Shaping a nanobody against a CarD family regulator

The surface this nanobody covers on its target, a CarD family transcriptional regulator, is built from strands, their connecting loops and a short stretch of helix. It mixes hydrophobic side chains with charged ones. All structures and outcomes here are model predictions, and none comes from an experiment.

Target: MSKAKKPDFRPNEFVVYPAHGVGQIVRIEKQEIAGLELELFVISFEKDKMTLRVPTDKAVVVGMRPLSSPDVVSKAMATLKGKARVKKAMWSRRAQEYEQKINSGDLIAIAEVVRDLHRADDQREQSYSERQLYEQALERLTREIGAISGEDEASAQAQIDSVLTSRKPAAA

Starting nanobody: EVQLVESGGGQVETGGSLRLSCQASGSIFPFFLMAWFRQRPGKEREFVATIDGLRPKITYGSSVKGRFTISRDNAKSTVYLQMNSLKPEDTAVYYCYAWDAESESWGQGTQVTVSS

Predicted complex (target, then binder):
Amino acid sequence: MSKAKKPDFRPNEFVVYPAHGVGQIVRIEKQEIAGLELELFVISFEKDKMTLRVPTDKAVVVGMRPLSSPDVVSKAMATLKGKARVKKAMWSRRAQEYEQKINSGDLIAIAEVVRDLHRADDQREQSYSERQLYEQALERLTREIGAISGEDEASAQAQIDSVLTSRKPAAA
Amino acid sequence: EVQLVESGGGQVETGGSLRLSCQASGSIFPFFLMAWFRQRPGKEREFVATIDGLRPKITYGSSVKGRFTISRDNAKSTVYLQMNSLKPEDTAVYYCYAWDAESESWGQGTQVTVSS
Repeated sequence: MSKAKKPDFRPNEFVVYPAHGVGQIVRIEKQEIAGLELELFVISFEKDKMTLRVPTDKAVVVGMRPLSSPDVVSKAMATLKGKARVKKAMWSRRAQEYEQKINSGDLIAIAEVVRDLHRADDQREQSYSERQLYEQALERLTREIGAISGEDEASAQAQIDSVLTSRKPAAA
Repeated sequence: EVQLVESGGGQVETGGSLRLSCQASGSIFPFFLMAWFRQRPGKEREFVATIDGLRPKITYGSSVKGRFTISRDNAKSTVYLQMNSLKPEDTAVYYCYAWDAESESWGQGTQVTVSS
């Protein structure tokens, strides 16, 4: 009987870091920080032109994970098909909740933001702040789907758009 | 970005003791690698002590080992530096430092003056 498996991150592997989305492990290196010698994943985030150095023994605790399994992707796509669930709370509070979901690194939570903020062509236009959050969530979802499939972002976007346009609009 | 607030500095005679505190903002405190650095007059900032947030690893600079003790209280999001057997050469501005893999944060510093 096997135990629950801890992630075994390797150089060149694509990973998800909660606040930054999809990145790629470039190498593992040793570096001294504040008097301690640490072993670090060096992770590149191509879109942001950014690099993080994450201690190998803290990666899981800070929420770093491998790309989603097929089962999780299926659940995320099923979530997109669902009816939007827009709370009646003030926008400032709802925006905080959306930002938390986007930065959680949880593919299902991110799909919920895309589902809830998506507006079909025949619905009211989004405000600037709603559109920014929607596009941010969509970018996170698109990049992970693209990384999993190995296809470019345009192909992943088209797949997501197909799912969104096939669902019924939420009541206003 | 985490905010760090030091306290506990002041003036003390040689051989005395002081306890510095550094309170960190934010709910991610347990992940932080926390440290104390100091800057003596006319010198570059130097390492004093480090405490890992997730494992029991503590490191001291050679000039303070045996005299200073670093500790942390995760429930209060606070790191302490107990300074015993103080010497005039310990006179410095002491800075709290935190690193969470994404960024470094520094406190504004607290003055420690050891008189003879």

Numbering runs sequentially along each chain, with no antibody scheme. Each candidate edits the running best, initially the starting nanobody, and is compared with it.

Candidate 1. Q: The binder's W99, in CDR3, rests against target I33, L38, R53 and P55. Does W99F raise, lower or preserve predicted binding? A: It raises it greatly, making this the running best. F99 keeps those neighbours and adds target L40, while the binder's F32 settles against target V54, P55 and K58. The smaller ring probably fits this largely hydrophobic patch better, letting CDR1 close in.

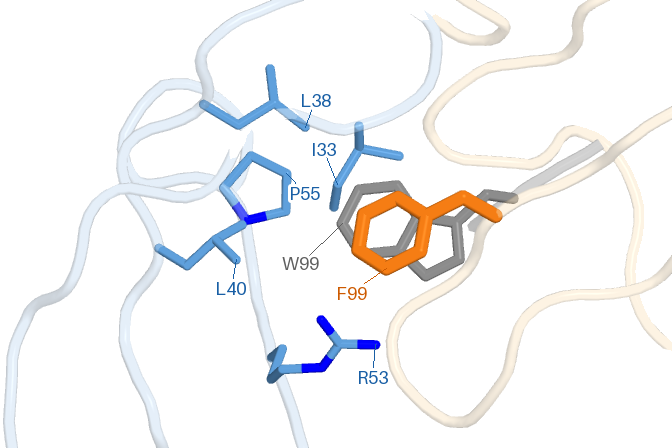
W99F beside target I33, L38, L40, R53 and P55, with the old side chain gray, the new one orange and target residues blue. Each close-up shows one of several predicted models, with close polar atoms joined by dashes; the text counts only contacts that most of the models share.

Candidate 2. Q: The binder's F99 now touches target I33, L38, L40, R53 and P55. Does F99Y show enhanced predicted affinity? A: No, it is sharply diminished. Y99 hydrogen-bonds to the R53 backbone but otherwise touches only I33. Target R53 also loses its backbone hydrogen bond with binder A101 and its salt bridge with binder E104. Accommodating the hydroxyl seems to pull the ring off its patch.

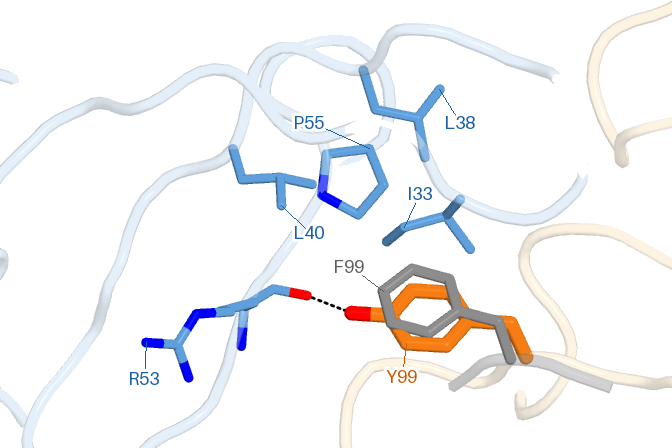
F99Y with target I33, L38, L40, R53 and P55.

Candidate 3. Q: In CDR1, the binder's F32 lies against target V54, P55 and K58. Would F32V hurt the modelled grip? A: Yes, it is predicted to hurt badly. V32 makes no lasting contact, and binder E102 loses its hydrogen bond to target H20. Valine is hydrophobic, but probably too short to span the surface the ring covers.

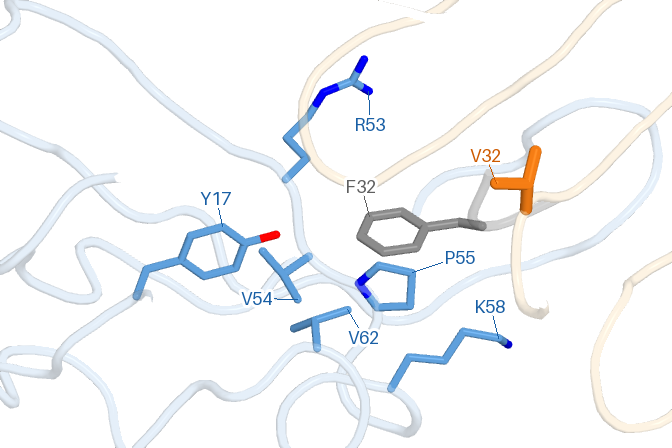
F32V with target Y17, R53, V54, P55, K58 and V62.

Candidate 4. Q: The binder's L33, in CDR1, touches target I33. Its T50, in CDR2, touches target L36 and hydrogen-bonds to the A34 backbone. After L33D and T50G, is the binder predicted to attach better? A: No, far less well. The model cannot place it with confidence, so there are no new contacts to read. A charge beside isoleucine and the loss of threonine's side chain could both be costly, but their effects cannot be separated.

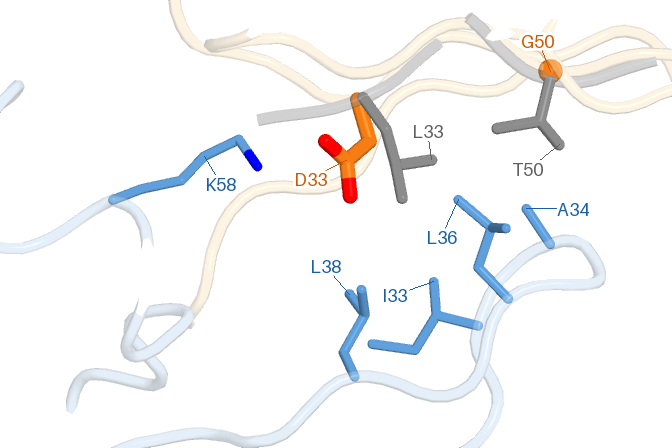
L33D and T50G laid onto the earlier design's pose, with target I33, A34, L36, L38 and K58.

Candidate 5. Q: The binder's E104, in CDR3, forms a salt bridge with target R53. With E104Y, does predicted binding drop? A: Yes, steeply. Y104 hydrogen-bonds to target Q31 and touches I33, but the bridge is gone and binder F99 loses target L38. The new contacts apparently cannot replace the charge pair.

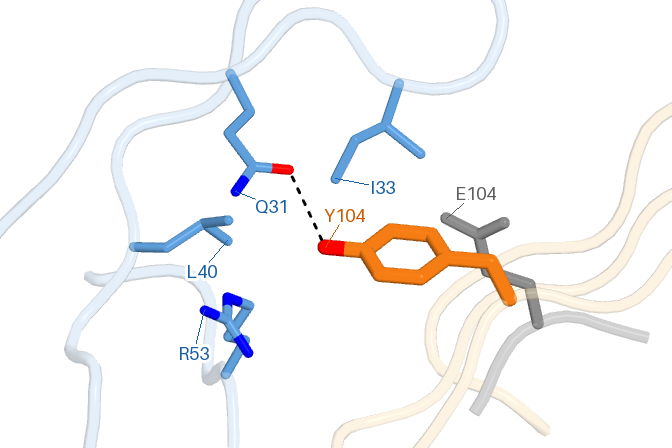
E104Y with target Q31, I33, L40 and R53.

Candidate 6. Q: The binder's Y97, in CDR3, sits against target I33 and A34. Does Y97W raise, lower or preserve predicted binding? A: It lowers it greatly. W97 keeps the same neighbours, yet binder T50 loses its hydrogen bond to target A34, binder R55 its hydrogen bond to D57, and binder E104 its bridge to R53. The bulkier ring may nudge the whole nanobody out of position.

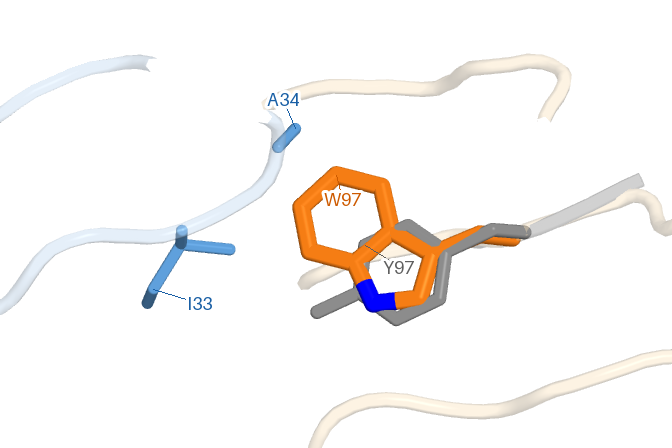
Y97W with target I33 and A34.

Candidate 7. Q: The binder's D100, in CDR3, only grazes target R53. Does D100S show enhanced predicted affinity? A: Yes, it is enhanced, and this becomes the running best. S100 also just grazes R53, while binder F32 gains a backbone hydrogen bond to target K58. A small neutral residue may let the loops settle, though the local contacts do not explain the gain.

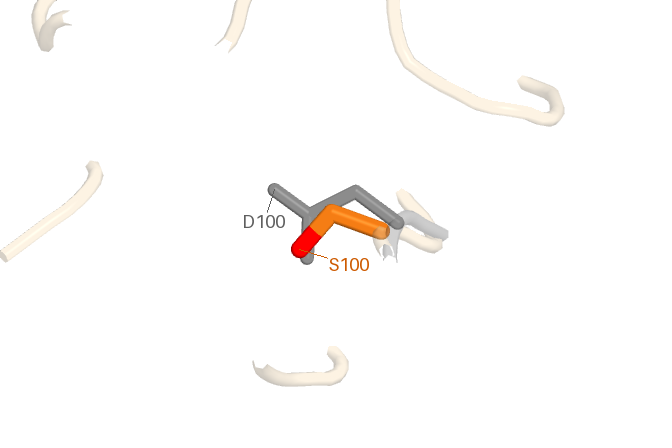
D100S, with no target residue close enough to draw.

Candidate 8. Q: The binder's F32 covers target V54, P55 and K58, with that backbone bond to K58. Its A101, in CDR3, touches target L52 and pairs backbone to backbone with R53. Would F32I with A101N hurt the modelled grip? A: Yes, it is predicted to hurt badly. I32 merely brushes K58, and N101 trades its predecessor's contacts for target V54. Losing the ring may matter, as with valine, but so may losing the backbone pairing.

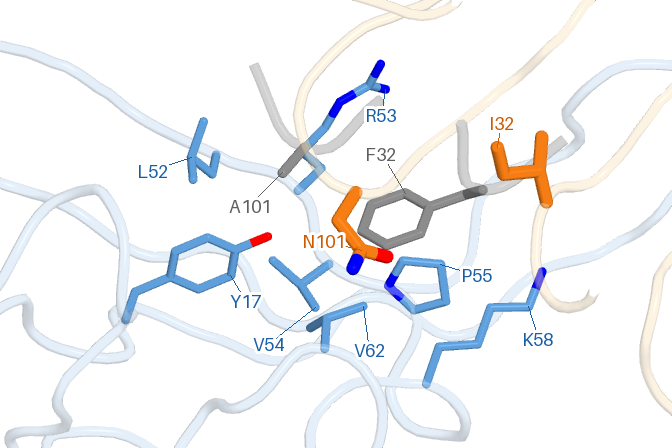
F32I and A101N with target Y17, L52, R53, V54, P55, K58 and V62.

Candidate 9. Q: The running best still has F32 against target V54, P55 and K58. After F32L alone, is it predicted to attach better? A: No, far less well. L32 finds no stable partner, and a new contact between binder L54 and target V61 does not compensate. The site seems to need the reach and flat face of a ring.

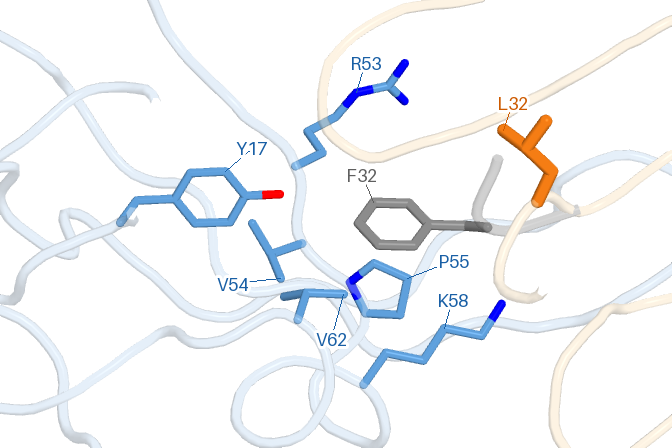
F32L with target Y17, R53, V54, P55, K58 and V62.

Candidate 10. Q: The binder's P30, in CDR1, has no consistent contact with the target. With P30D, does predicted binding drop? A: No, it holds steady, and the edit is not kept. D30 also stays clear of the target, which probably explains why the charge matters little.

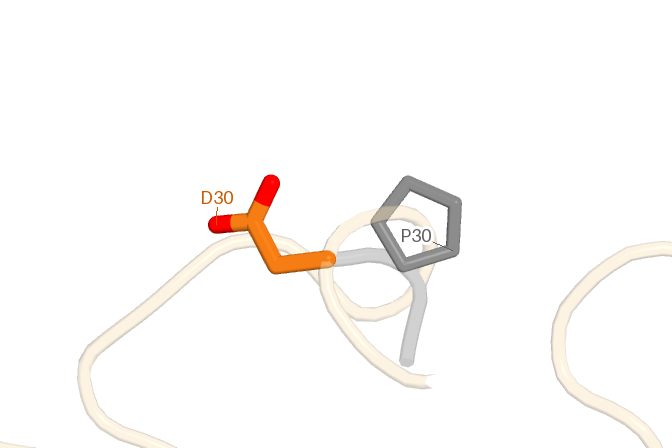
P30D, with no target residue close enough to draw.

Candidate 11. Q: The binder's F29, in CDR1, makes no lasting target contact. Its R55, in CDR2, forms a salt bridge with target D57 but lies near the like charge of K58. Do F29S and R55Y together raise, lower or preserve predicted binding? A: They raise it, and both enter the running best. S29 brushes target Y17, and Y55 lies against K58. Swapping repulsion for a ring alongside lysine may outweigh the lost bridge, although neither edit is tested alone.

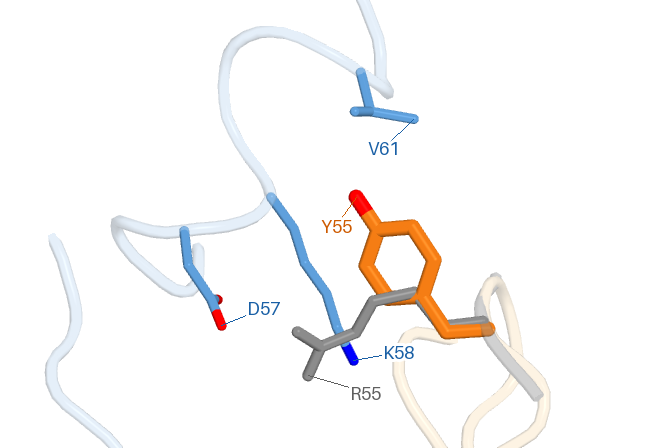
R55Y with target D57, K58 and V61.

Candidate 12. Q: The binder's T50 hydrogen-bonds to the backbone of target A34. Does T50V show enhanced predicted affinity? A: No, it is comparable, and T50 stays. V50 touches target A34 and L36, and binder L33 also reaches L36. Hydrophobic contact from a similarly shaped side chain seems to offset the lost hydrogen bond.

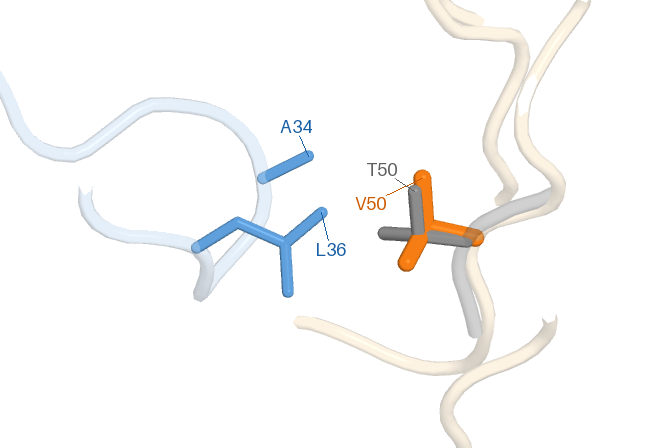
T50V with target A34 and L36.

Candidate 13. Q: The binder's F99 still meets target I33, L38, L40, R53 and P55. Would F99M hurt the modelled grip? A: Yes, it is predicted to hurt. M99 keeps L38, L40 and P55 but releases I33 and R53. Framework contacts rearrange, and binder F32 loses its backbone bond to target K58. A flexible chain probably fills the patch less completely than the ring.

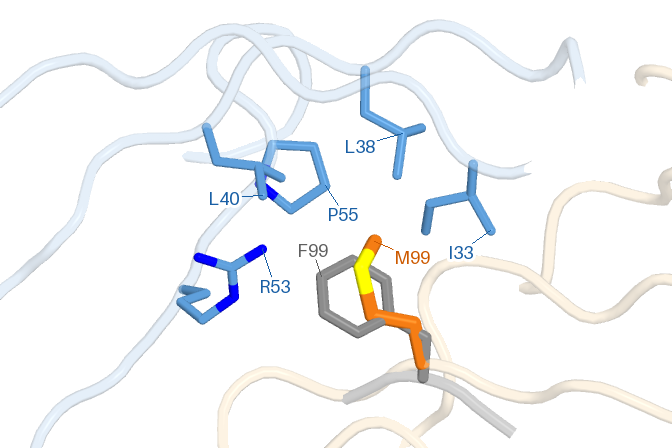
F99M with target I33, L38, L40, R53 and P55.

Candidate 14. Q: With F99L replacing the ring on that same patch, is the binder predicted to attach better? A: No, less well. L99 only skims target L38, L40 and P55, and the surrounding contacts shift as they do with methionine. Being hydrophobic is apparently not enough without the right shape.

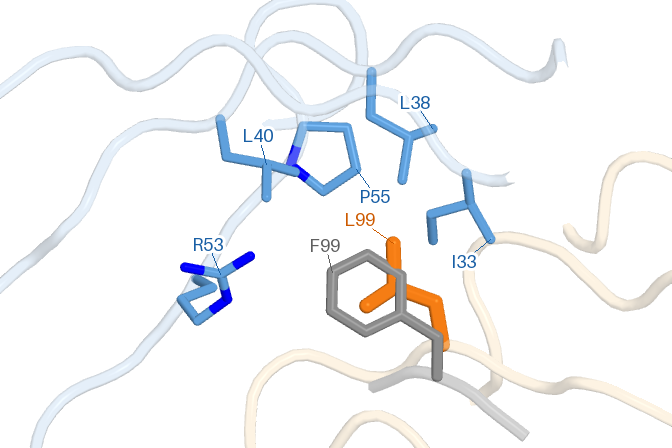
F99L with target I33, L38, L40, R53 and P55.

Candidate 15. Q: F99W swaps the ring on that patch for the original tryptophan, now alongside the other retained edits. Does predicted binding drop? A: Yes, steeply. W99 touches the same target residues as F99, but the backbone bonds from binder F32 to target K58 and binder A101 to target R53 disappear. The larger ring likely props the neighbouring backbone away.

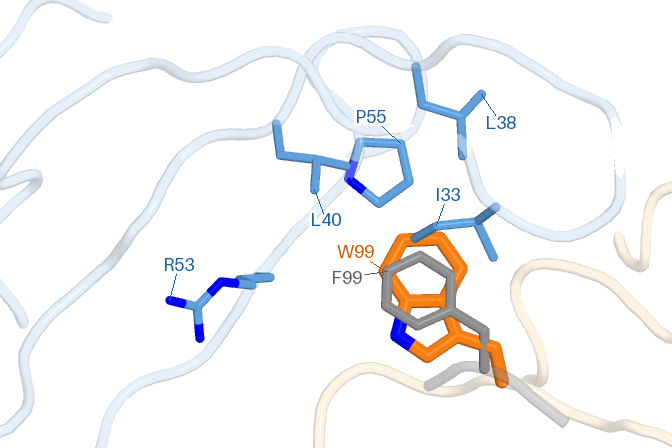
F99W with target I33, L38, L40, R53 and P55.

The overall best is candidate 11, carrying F29S, R55Y, W99F and D100S. It is predicted to bind far better than the starting nanobody, with a confidently modelled interface.

Final nanobody: EVQLVESGGGQVETGGSLRLSCQASGSISPFFLMAWFRQRPGKEREFVATIDGLYPKITYGSSVKGRFTISRDNAKSTVYLQMNSLKPEDTAVYYCYAFSAESESWGQGTQVTVSS

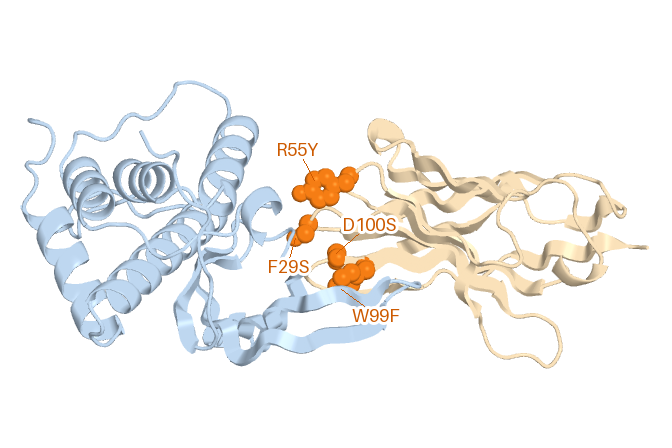
The whole final complex, with the target pale blue, the binder pale orange and side chains that differ from the start as orange spheres.

What does this target want? The predictions favor phenylalanine at binder position 99, against target I33, L38, L40, R53 and P55, and at position 32, against V54, P55, K58 and V62. Around these anchors, they favor Y97 beside target I33 and A34, an acidic E104 facing R53, and threonine or valine at 50. Serine is preferred to aspartate at 100, while position 30 tolerates aspartate. S29 with Y55 is favored as a pair. The retained L33 touches target I33, and A101 pairs with the R53 backbone, though neither is edited alone.

The predictions argue against aliphatic replacements for either phenylalanine, a hydroxyl at 99, tryptophan at 97 or 99, and combining L33D with T50G. Above all, they favor side chains that fit without disturbing the backbone hydrogen bonds to target R53 and K58.